# Side-chain substitutions in a minibinder against a Ceratobasidium ABM domain

The target is an ABM domain-containing protein from Ceratobasidium sp. AG-Ba, and the sequence used may represent one domain of it.

Target sequence: MDTNLENLKGKIILHGHITAKEGQAERLQGLAKDIHDYALAGNEPGCLAHKLCRNGNDFLVFEEFASVEAVKAHRESPPFQAFLSEIEGGALSTGPPQMAFYEEV

Starting minibinder, 92 residues: SEREREARRLREEVERDQGRFRAVLAELKARGDLSPAQRAKLKRLEGDFAYIEKYFPEALKREGEEQLRALRLAVRQAAKYLGKLEALRASV

Computed backbone of the complex, before any changes:
Amino acid sequence: MDTNLENLKGKIILHGHITAKEGQAERLQGLAKDIHDYALAGNEPGCLAHKLCRNGNDFLVFEEFASVEAVKAHRESPPFQAFLSEIEGGALSTGPPQMAFYEEV
Amino acid sequence: SEREREARRLREEVERDQGRFRAVLAELKARGDLSPAQRAKLKRLEGDFAYIEKYFPEALKREGEEQLRALRLAVRQAAKYLGKLEALRASV
Repeated sequence: MDTNLENLKGKIILHGHITAKEGQAERLQGLAKDIHDYALAGNEPGCLAHKLCRNGNDFLVFEEFASVEAVKAHRESPPFQAFLSEIEGGALSTGPPQMAFYEEV
Repeated sequence: SEREREARRLREEVERDQGRFRAVLAELKARGDLSPAQRAKLKRLEGDFAYIEKYFPEALKREGEEQLRALRLAVRQAAKYLGKLEALRASV
């Protein structure tokens, strides 16, 4: 567990970055879009904002959560777990997601 | 092959859990006596399982070891959310 996340209070802001392997960007986008759509469809009331962005093979997500608990719930969602499983398989991305967490000031 | 036999076994397991989930979901949706909290839990479980049902055909399209990995995930998730739905039914 990232100790930086557990020390943050109030709303949590995060961004993530991941690069698809050549030829895999559409597949990665589909899996990431499923996470986005699930979170904003009312399944995660603690997900306040979720922006999924793409430039070529590079993906950025910018997210806002009501609490650390909301971040944990997001990570437990079925589409998030599917995304992690696909990443673990090694065929989808050049490496693991690069994540950073902040509290809003 | 052995891989194809395993994939068929996993596929059948997910299909079995889908059938059971749908039956229990329909039973619970037909009740008029769910509390607001129970109804909210039901709606979340329905959404969770709907994703598994979306993912499952995509898992079937994968090849080789990638397919088995995806099907094993689908099996685990289907069982997890079916178990939660059955626990909700037991608590009503």

The site is mostly helical. One target segment supplies Arg27, Asp34 and Tyr38, while another runs from Pro78 through Ala82, Ser85 and Glu86 to Gly89. The binder faces them with its second and third helices and the connecting loop.

All structures and effects on binding described here come from computation, not experiment. Each step makes one or more substitutions in the reference, the best design up to that point, and is compared with it.

## Arg69Phe

With Arg69Phe, computed binding goes down sharply. In the third helix of the starting binder, Arg69 forms a salt bridge with target Glu88 and rests against Gly89. The variant cannot be placed reliably, which suggests that a rigid, uncharged ring suits this polar edge poorly. Arginine stays.

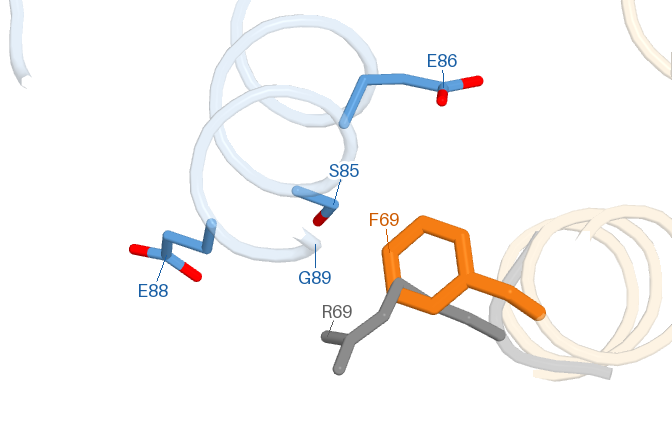
Binder Arg69Phe near target Ser85, Glu86, Glu88 and Gly89, with the old side chain in gray, the new one in orange and target residues in blue. Throughout, dashed lines are the polar contacts of just the one model drawn; a bond that most other predictions lack is treated as absent in the text.

## Tyr51Phe + Lys54His

The combination Tyr51Phe + Lys54His ranks better and becomes the reference. Both positions lie in the second helix. Phe51 gives up tyrosine's hydrogen bond to target Asp34 but still lies against Asp34, Pro78, Pro79 and Ala82. His54 replaces lysine's salt bridge to Asp34 with a hydrogen bond and close packing. The aspartate thus keeps a polar partner, though neither substitution can be credited separately.

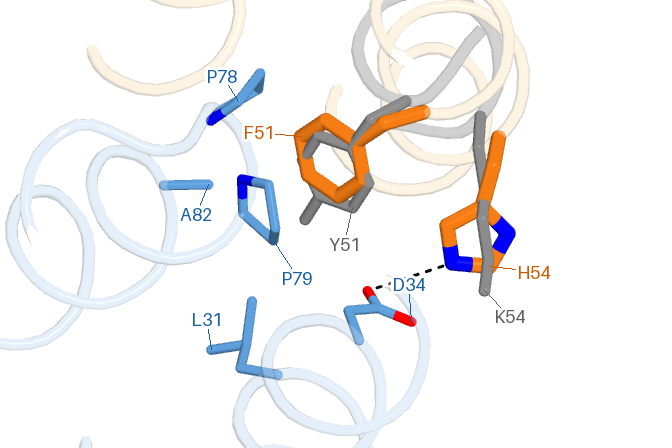
Tyr51Phe + Lys54His beside target Leu31, Asp34, Pro78, Pro79 and Ala82.

## Glu66Ile + Gln77Trp

Predicted binding is far weaker for Glu66Ile + Gln77Trp, and the pair is dropped. In the reference's third helix, Glu66 forms a salt bridge with target Arg27, and Gln77 touches Pro78 and hydrogen-bonds to its backbone. Two polar links are put at risk together, and with no dependable model of the complex the loss cannot be apportioned.

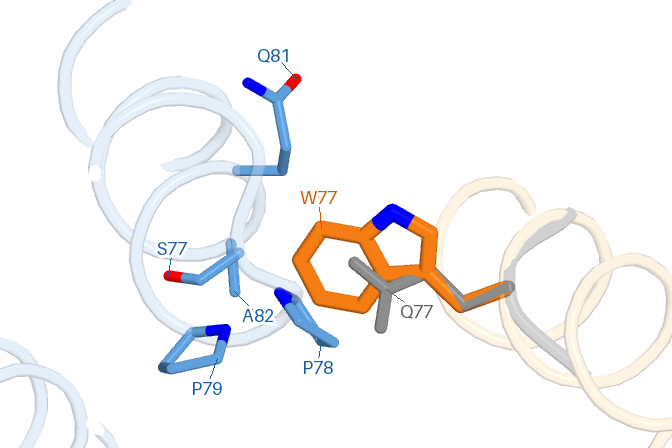
Gln77Trp near target Ser77, Pro78, Pro79, Gln81 and Ala82, with the variant laid onto the earlier design's pose.

## Arg62Ala

Arg62Ala has a strongly negative predicted effect. From the binder's loop, Arg62 makes a salt bridge with target Glu86 while sitting near the like-charged Arg27. Alanine removes both interactions and leaves the binding mode uncertain. The attraction probably outweighs the repulsion, and Arg62 is retained.

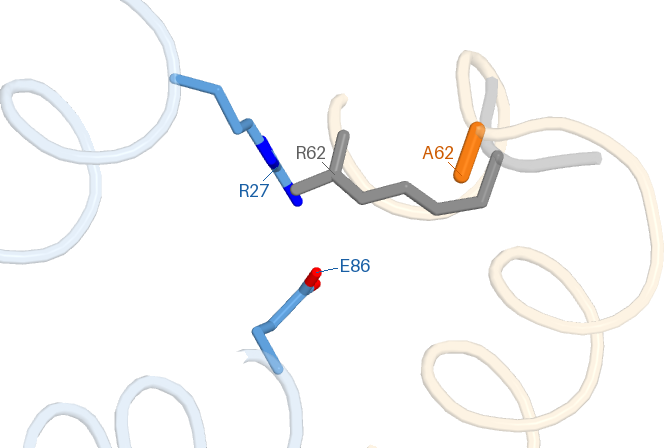
Arg62Ala with target Arg27 and Glu86.

## Phe51Gly

Phe51Gly ranks far lower. The phenyl ring covers target Asp34, Pro78, Pro79 and Ala82, spanning both segments of the site, and no convincing complex emerges without it. Glycine presumably leaves this largely nonpolar patch bare and may also loosen the binder's helix. Phe51 remains.

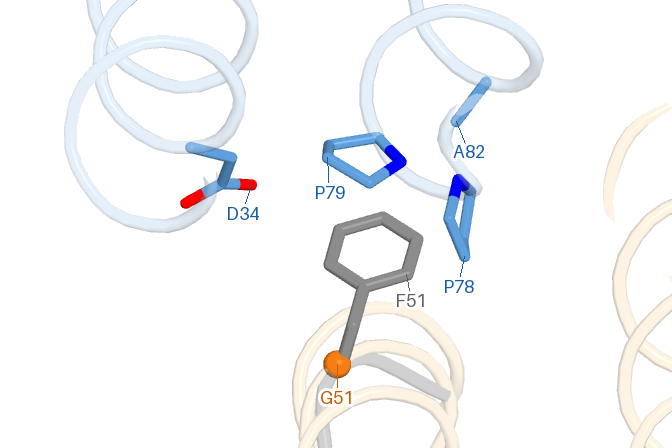
Phe51Gly near target Asp34, Pro78, Pro79 and Ala82, with the variant laid onto the earlier design's pose.

## Arg69Tyr

Computed binding drops steeply with Arg69Tyr, which is discarded. In this reference Arg69 simply leans on target Gly89, whereas tyrosine meets Arg27 and Glu86, hydrogen-bonding to the latter, and the binder shifts. Binder Arg76 gains a salt bridge to Glu86, and Phe51 trades target Ala82 for Tyr38. However, the hydrogen bonds from binder Asp48 to Tyr38 and from His54 to Asp34 disappear. The new contacts apparently fail to make up for those displaced.

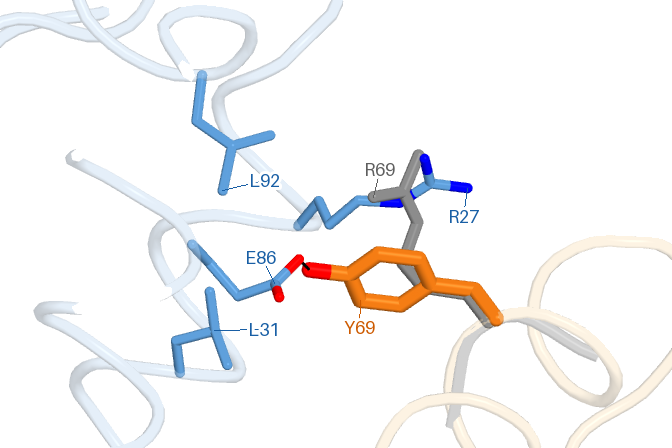
Arg69Tyr with target Arg27, Leu31, Glu86 and Leu92, with the old binder laid onto the new pose.

## Glu66Phe

The Glu66Phe variant ranks worse. Its ring reaches Ala91 in a target loop, but the salt bridge to target Arg27 is gone. A small hydrophobic contact seems a poor exchange for that charge pair, and the reference keeps Glu66.

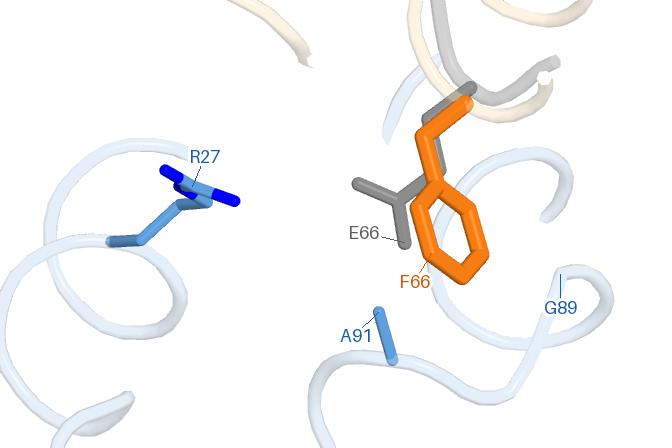
Glu66Phe beside target Arg27, Gly89 and Ala91.

## His54Asn + Arg69Glu

For His54Asn + Arg69Glu, predicted binding is much weaker, so neither is carried forward. Binder His54 had packed and hydrogen-bonded against target Asp34, and Arg69 had touched Gly89. The variant finds no reliable placement. Asparagine may be too short, or glutamate may be repelled by target Glu86 and Glu88, but this step cannot separate the two explanations.

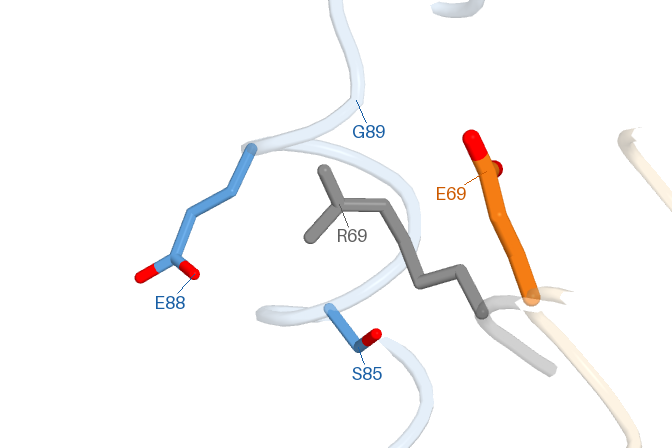
Arg69Glu near target Ser85, Glu88 and Gly89.

## Phe51Tyr + Leu73Ile

Phe51Tyr + Leu73Ile ranks lower and is set aside. Tyr51 touches the same target residues as phenylalanine, without recovering its original hydrogen bond to Asp34. In the third helix, Ile73 keeps leucine's contacts with target Ala82 and Ser85 but loses Gln81. Binder Arg44 gains a hydrogen bond to the backbone of target Asn43. An unpaired hydroxyl or the reduced packing could each explain the decline.

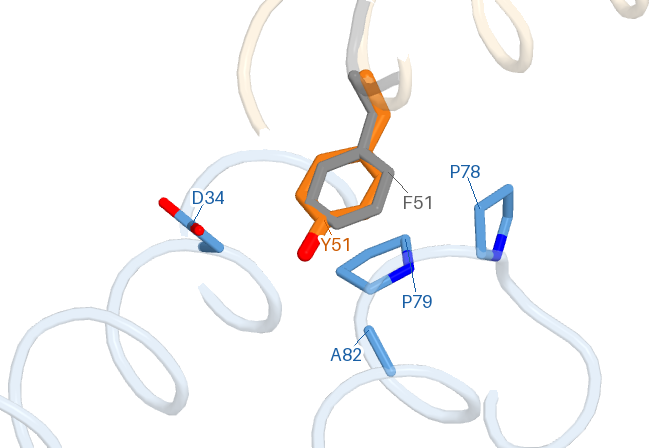
Phe51Tyr against target Asp34, Pro78, Pro79 and Ala82.

## Leu73Thr

Leu73Thr sends computed binding up substantially and gives a new reference. Leucine lay against target Gln81, Ala82 and Ser85, while the smaller threonine keeps Ala82 and hydrogen-bonds to Ser85. Binder Arg69 now also packs on Ser85 and bonds to its backbone, and Arg62 settles against target Arg27. Threonine's hydroxyl and methyl plausibly match the neighboring serine and alanine, and its size may allow a closer fit.

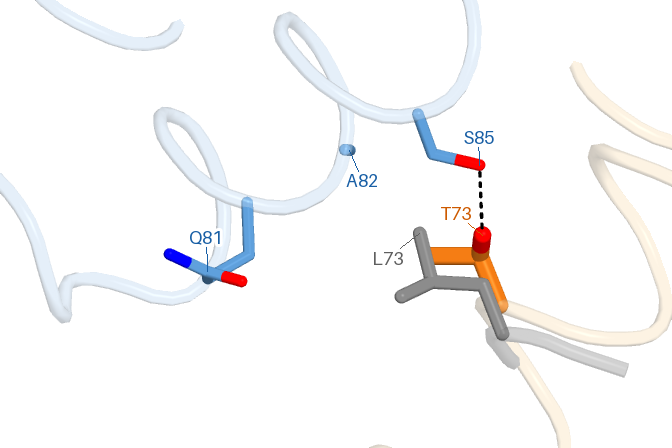
Leu73Thr beside target Gln81, Ala82 and Ser85.

## Arg69Phe

In the Thr73 background, Arg69Phe ranks far worse. The arginine being replaced now touches target Ser85 and Gly89 and donates a hydrogen bond to the Ser85 backbone, which phenylalanine cannot do. As before, the complex is not modelled with confidence, and Arg69 stays.

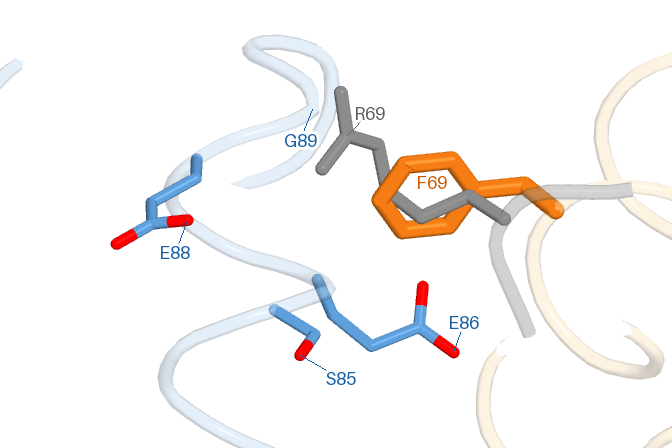
Arg69Phe near target Ser85, Glu86, Glu88 and Gly89.

## Gln77Leu

The predicted effect of Gln77Leu is negative. Leucine contacts target Pro78 and Gln81 but cannot reproduce glutamine's hydrogen bond to the Pro78 backbone. Elsewhere, binder Thr73 gains packing on target Ser85, and Asp48 loses packing on Tyr38. The backbone bond appears to be worth more than the added nonpolar contact, and Gln77 is kept.

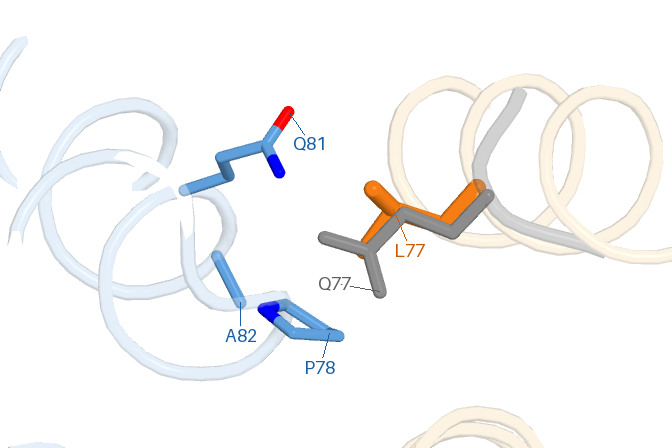
Gln77Leu with target Pro78, Gln81 and Ala82.

## Glu66Arg

Glu66Arg makes predicted binding far weaker and is rejected. Glutamate paired with target Arg27 and touched Ala91, whereas arginine only brings a like charge close to Arg27. Binder Tyr55 and Arg69 also lose their packing on target Glu86 and Ser85, respectively. Every replacement at position 66 has ranked lower, consistent with a need for negative charge there.

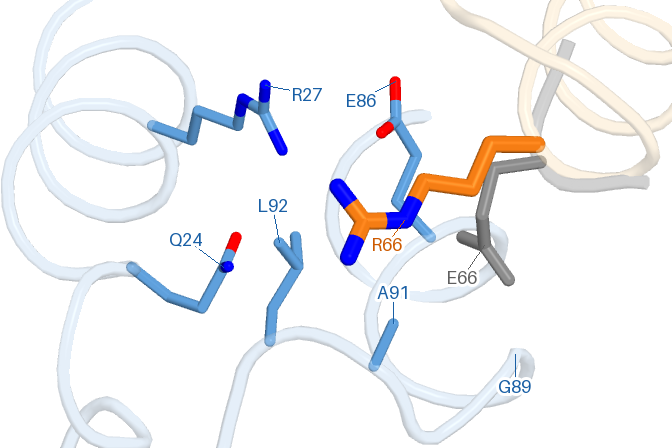
Glu66Arg among target Gln24, Arg27, Glu86, Gly89, Ala91 and Leu92.

## Gln18Leu

Gln18Leu ranks higher and enters the reference. This position in the binder's first helix has no persistent target contact with either side chain. Binder His54 and Arg69 even lose some packing, on target Asp34 and Ser85 respectively, so the contacts do not explain the gain. Leucine might stabilize the binder's own fold, but that is conjecture.

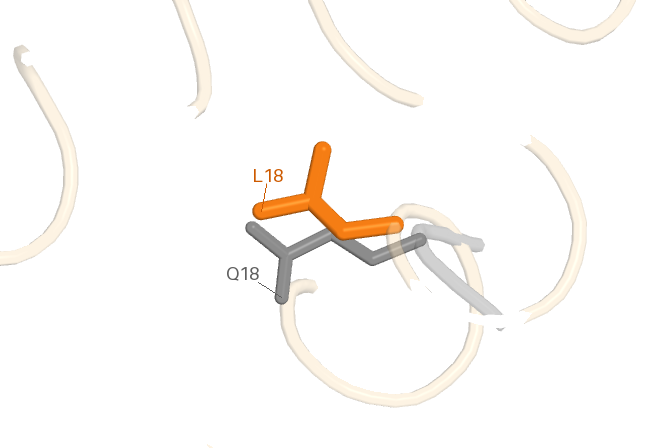
Gln18Leu, with no target residue close enough to be drawn.

## Arg69Leu

With Arg69Leu, computed binding goes down. Arginine's hydrogen bond to the target Ser85 backbone and its packing on Gly89 give way to glancing contacts with Ser85, Glu86 and Gly89. Together with the earlier variants, this suggests that the position calls for a long, flexible, positively charged side chain. The reference is unchanged.

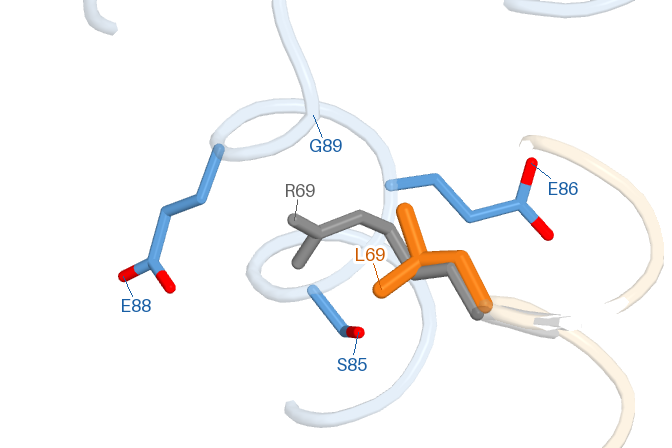
Arg69Leu near target Ser85, Glu86, Glu88 and Gly89.

## Asp48Tyr

Asp48Tyr ranks worse and is not adopted. In the second helix, aspartate hydrogen-bonds to target Tyr38 and touches Pro78, while tyrosine packs against both without the bond. Binder Phe51, His54 and Arg69 add packing on target Tyr38, Asp34 and Ser85, respectively. The specific hydrogen bond seems to matter more than this broader contact.

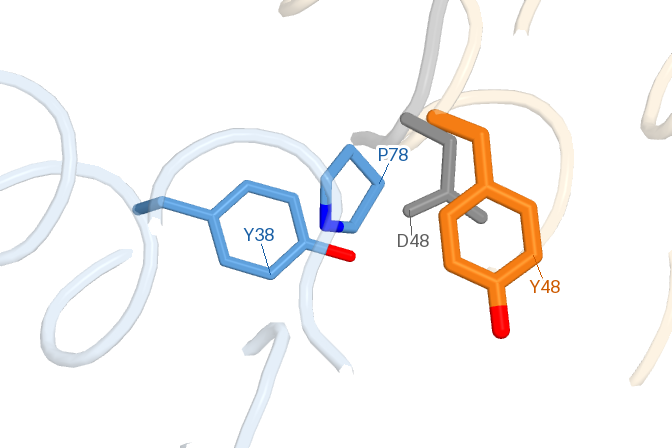
Asp48Tyr beside target Tyr38 and Pro78.

## The resulting design and what the target asks of a binder

The best design carries Gln18Leu + Tyr51Phe + Lys54His + Leu73Thr. It ranks far better than the start, and its interface is predicted with confidence.

Final sequence: SEREREARRLREEVERDLGRFRAVLAELKARGDLSPAQRAKLKRLEGDFAFIEHYFPEALKREGEEQLRALRTAVRQAAKYLGKLEALRASV

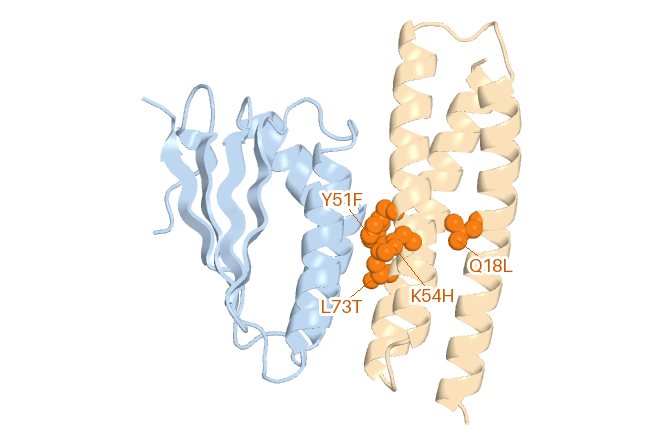
The whole final complex, with the target in pale blue, the binder in pale orange and the side chains that differ from the start as orange spheres.

The predictions favor a compact nonpolar center surrounded by well-matched polar partners. At the center, binder position 51 needs a ring over target Pro78, Pro79 and Ala82, best supplied here by phenylalanine alongside His54, which bonds to Asp34. Position 73 does best with the small, hydroxyl-bearing threonine facing Ala82 and Ser85. Binder Tyr55 and Tyr81 add contacts with target Glu86 and Pro78, respectively, but were never varied. Away from the interface, leucine is favored at position 18 for reasons that remain unclear.

Around the center, the predictions favor binder Asp48 bonding to target Tyr38, Gln77 to the Pro78 backbone and Arg69 to the Ser85 backbone, with salt bridges from Arg62 to Glu86 and from Glu66 to Arg27. They argue against stripping the side chain from position 51 or 62, reversing the charge at 66, and trading the polar residues at 48, 66, 69 or 77 for aromatic or aliphatic ones, even where that adds packing.